Q: The target is ribonuclease VapC from Methanomicrobiales: MPTLDTSLLVDLIRHDPEAMRTLEAMEQEGLPLATTSINILELYRGAFLSASAQENIREVEAIIQALIELPVTDETYRIFGALAAELRGNGRPIGDFDEVIAAITLAGDGEIVTRDRHFTRVPGLRVRTY

The starting nanobody, numbered sequentially, is: QVQLQESGGGLVQAGGSLRLSCAASGRTDSIIDVGWFRQAPGTEREFVAAIDWEDGSTYYADSVKGRFTISIDKAKNTVYLQMNSLKPEDTAVYYCAALAYGDDGVSTYYWGQGTQVTVSS

A: All structures and binding changes here are computational predictions, not measurements.

Q: The first trial is G105K+V106F+S107K in the binder's CDR3. G105 grazes target R126, V106 rests against G124, and S107 hydrogen-bonds to the V122 and G124 backbone. What is the expected affinity change?

A: A large decrease, with no reliable pose. Larger side chains may crowd this stretch, and the lysines bring positive charge to an arginine-rich surface.

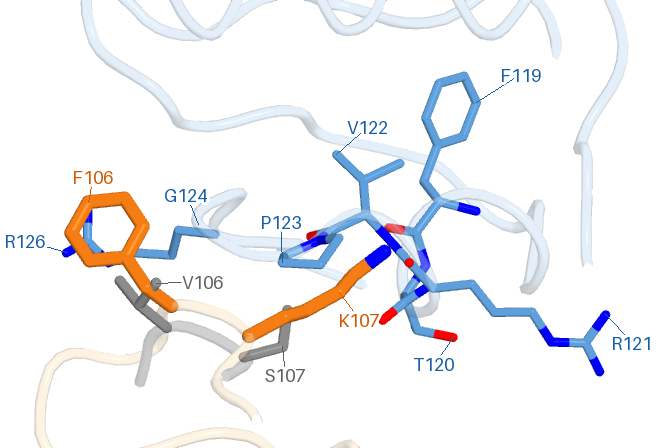
S107K and V106F overlaid on the parent pose near target V122, G124 and R126, with old side chains gray, new ones orange and target residues blue. In every panel, a dashed line is a polar contact in that particular model; the text follows the consensus of the predictions, so the two can differ.

Q: In CDR1, D33 forms a salt bridge with target R92. Would D33M+V106I be considered affinity-maturing?

A: No, predicted affinity erodes sharply and the placement is uncertain. Methionine cannot balance R92's charge, which may matter in this parent sequence.

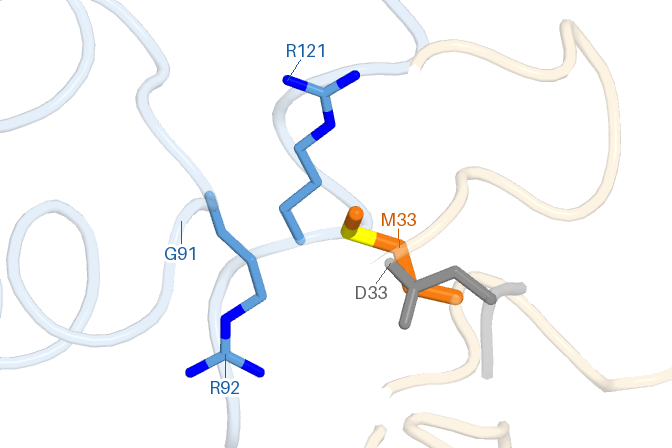
D33M beside target G91, R92 and R121.

Q: In CDR2, D55 pairs with target R117 and Y59 lies against R92. Does D55T+Y59L+S107P disrupt association?

A: Yes, severely, in the prediction. No dependable pose emerges, but proline lacks serine's hydroxyl and backbone NH, and threonine cannot keep the salt bridge.

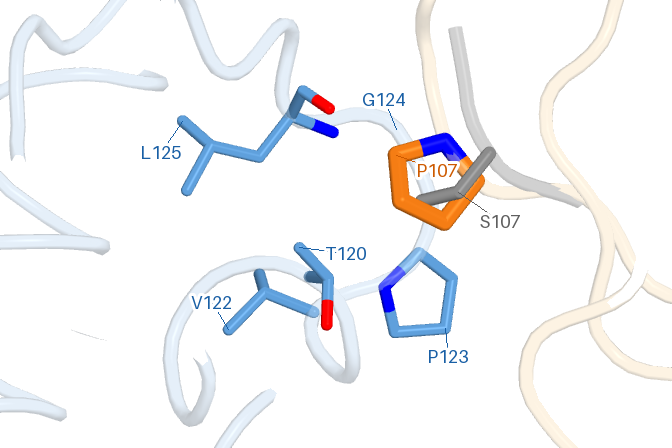
S107P overlaid on the parent pose near target V122 and G124.

Q: Binder D104 only brushes target R126. Is D33S+D104A+S107N stronger or weaker than the parent sequence?

A: Much weaker, as modelled, with its position unresolved. Removing two acids plausibly suits this basic patch poorly.

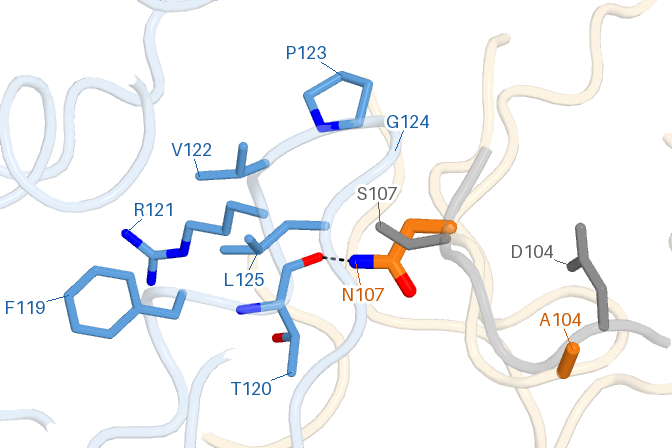
S107N and D104A near target V122, P123 and G124.

Q: Where does D33E+Y59F+G105I stand, altering two partners of target R92 and the glycine beside R126?

A: Far behind in predicted binding, without a trustworthy pose. The first two changes are conservative, but the loop may need glycine's flexibility.

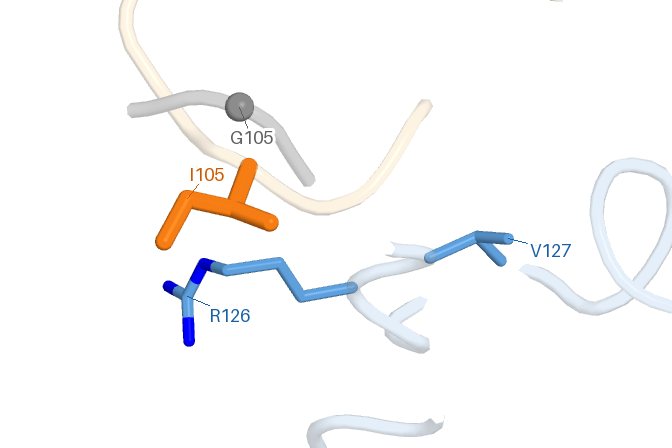
G105I overlaid on the parent pose beside target R126 and V127.

Q: In CDR3, D103 has no steady partner, while Y109 hydrogen-bonds to target N90 and leans on it and P123. What affinity change is expected for D103T+V106T+Y109Q?

A: A steep drop, with no settled arrangement. The variant may be giving up nonpolar contact without gaining anything in exchange.

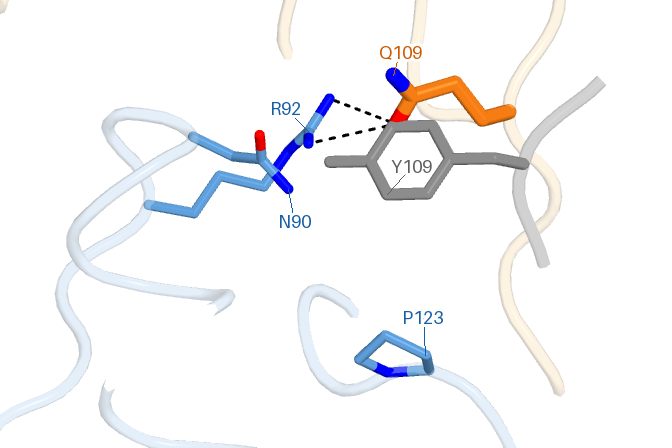
Y109Q near target N90, R92 and P123.

Q: Binder E54 pairs with target R117, and Y101 skims T120 and V127. Would E54D+Y59S+Y101W mature affinity?

A: No, computed affinity falls, though less drastically. The pose is uncertain, but shorter side chains at 54 and 59 may reach their arginines poorly.

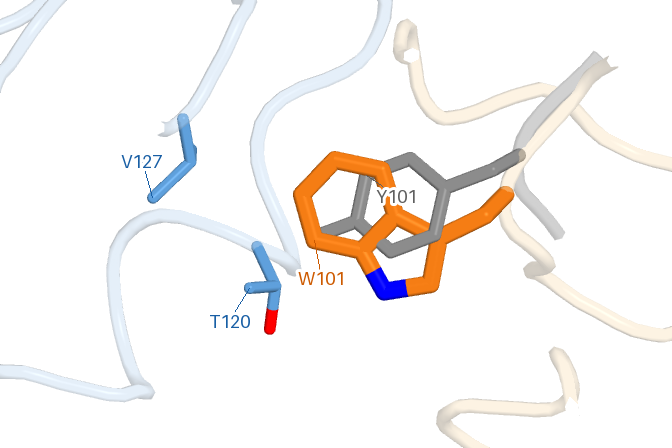
Y101W near target T120 and V127.

Q: Does D104I+G105V, replacing two light contacts with target R126, disrupt association?

A: Yes, heavily, according to the model, which cannot place it reliably. Such faint contacts explain little; adjacent beta-branched residues might distort the loop.

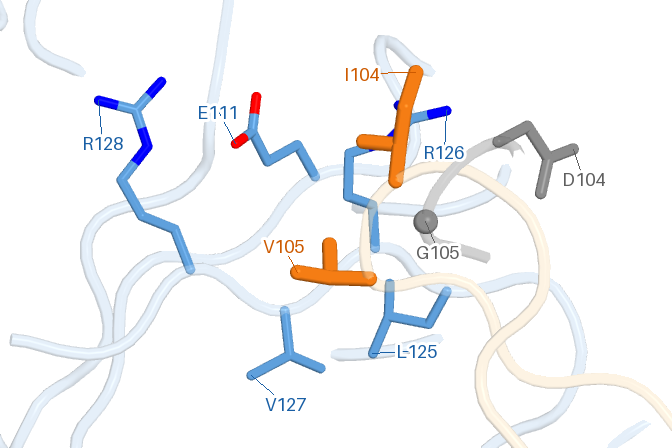
G105V and D104I overlaid on the parent pose near target R126 and V127.

Q: Binder D52 also forms a salt bridge with target R117. Is D52N+S107E stronger or weaker?

A: It is predicted to be far weaker, with no convincing pose. Asparagine drops the charge, and glutamate may fit poorly where serine meets the target backbone.

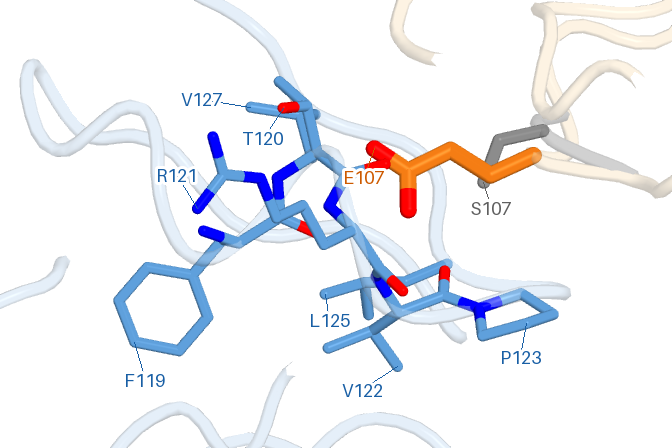
S107E overlaid on the parent pose near target T120 and V122.

Q: Where does E54I+Y59H stand, changing partners of target R117 and R92?

A: Far behind the parent sequence in the prediction, with an unclear binding mode. Losing a salt bridge and shrinking the ring could both contribute.

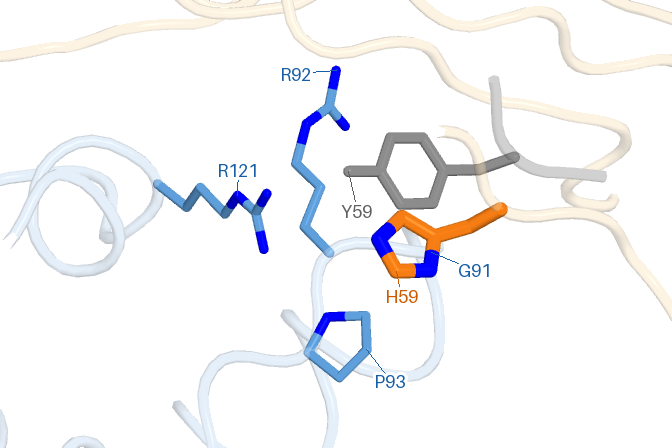
Y59H near target G91, R92, P93 and R121.

Q: V106P+S107L replaces both binder residues beside target G124. What is the expected affinity change?

A: A large loss, and no firm pose. Proline constrains the loop, and leucine's side chain cannot hydrogen-bond.

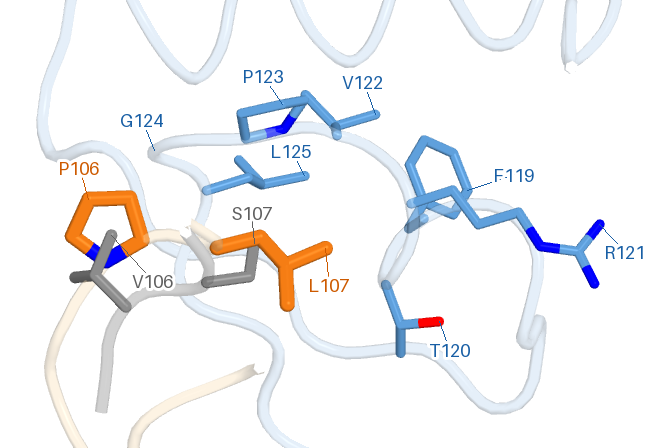
S107L and V106P overlaid on the parent pose near target V122 and G124.

Q: Would D52E+D104Q+S107E, at the contacts with target R117, R126 and the V122 backbone, mature affinity?

A: No, predicted affinity erodes badly and the geometry is unresolved. Position 52 stays acidic, so suspicion falls on S107E again, though it is never tested alone.

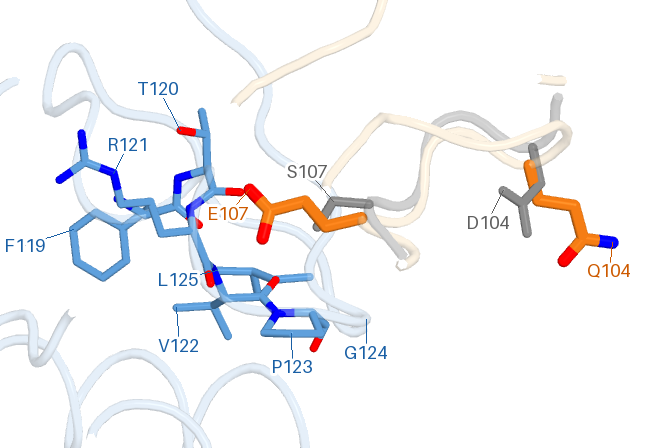
S107E and D104Q overlaid on the parent pose near target V122 and G124.

Q: In CDR1, I32 sits against target T120, which Y101 grazes, while Y109 engages N90 and P123. Does I32V+Y101L+Y109D disrupt association?

A: No, predicted association improves greatly, and this becomes the parent sequence. V32 and L101 both nestle against T120, and D109 forms a salt bridge with target R92. Binder Y59 gains contact with G91 and P93, and L99 with R92, while S107 loses its bonds to V122 and G124. Better charge pairing and a snugger fit probably help, though no single change can be credited.

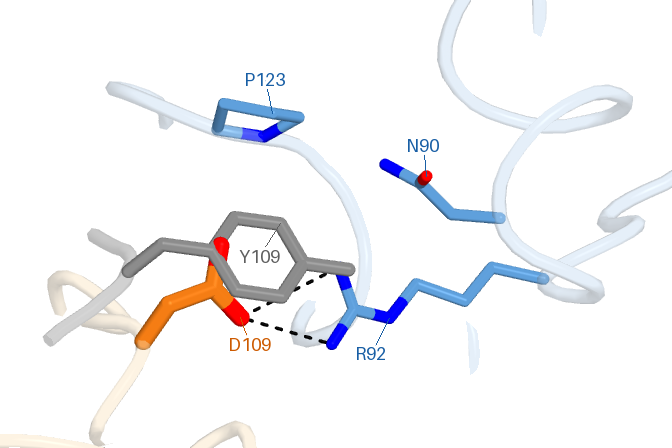
Y109D near target N90, R92 and P123.

Q: In this parent, D33 still pairs with target R92, and V106 touches G124 and R126. Is D33M+V106I stronger or weaker here?

A: Stronger, as modelled, and it becomes the parent sequence. M33 lies along target R92 and R121, I106 rests on R126, and binder Y59 gains a hydrogen bond to R121. The same pair fares badly in the starting sequence. Perhaps D109 now balances R92, freeing position 33 to cover the arginines' hydrocarbon stems.

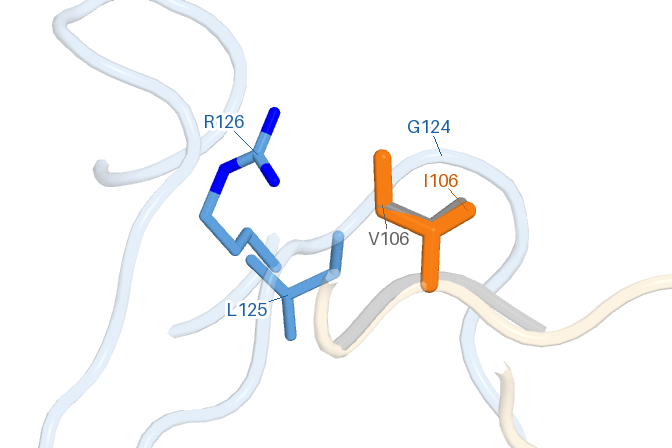
V106I near target G124, L125 and R126.

Q: In CDR2, A50 contacts target G91, D52 bridges to R117 and R121, and D55 to R117. Where does A50S+D52S+D55Y stand?

A: Behind the parent sequence in predicted binding. S50 hydrogen-bonds to the G91 backbone, but S52 hardly reaches R121, and Y55 only skims R117 and H118. Binder E54 gains a salt bridge to R117, while Y59 loses its bond to R121. The gains probably cannot repay the loss of two acids.

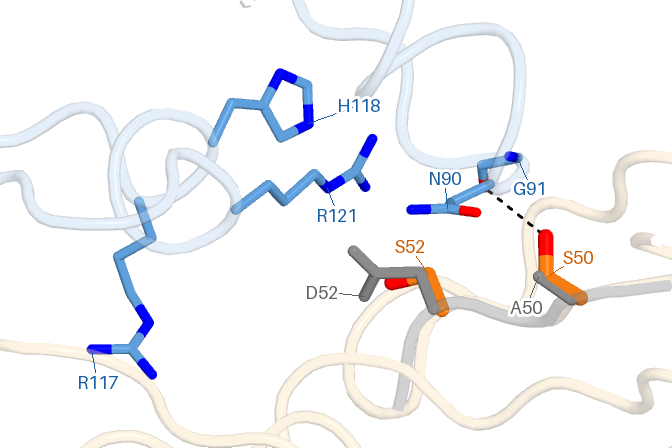
D52S and A50S near target G91, R117 and R121.

Q: Which design is best overall?

A: The one carrying I32V+D33M+Y101L+V106I+Y109D, with a confidently modelled interface and far better predicted binding than the start: QVQLQESGGGLVQAGGSLRLSCAASGRTDSIVMVGWFRQAPGTEREFVAAIDWEDGSTYYADSVKGRFTISIDKAKNTVYLQMNSLKPEDTAVYYCAALALGDDGISTDYWGQGTQVTVSS

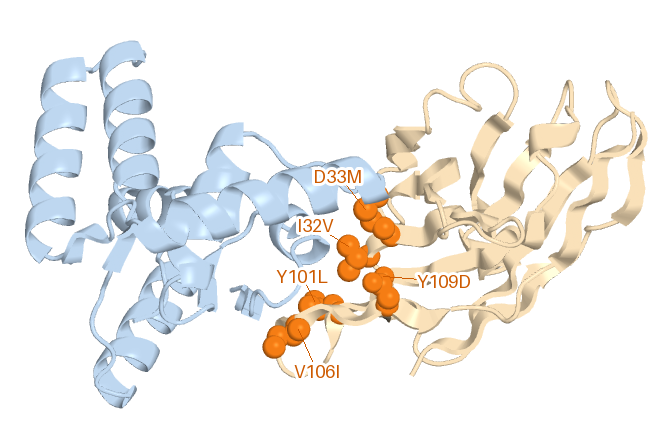
The final complex, target pale blue and binder pale orange, with changed side chains as orange spheres.

Q: What does this target want from a binder?

A: The predictions favor acids facing its arginines: binder D52 and D55 at R117, D52 also at R121, and D109 at R92. Nonpolar side chains complete the fit, with M33 and L99 along R92 and R121, V32 and L101 on T120, and I106 on R126. Aromatic F37, F47 and Y59 cover the target's G89 to P93 stretch.

They also favor keeping binder G105 and S107 small, where they hydrogen-bond to the backbone of target V127 and T120. Every variant replacing either, or Y59, scores worse, though always alongside other changes. Avoid bulk or proline at 105 and 107, stripping CDR2's acids, and leaving R92 without an acidic partner.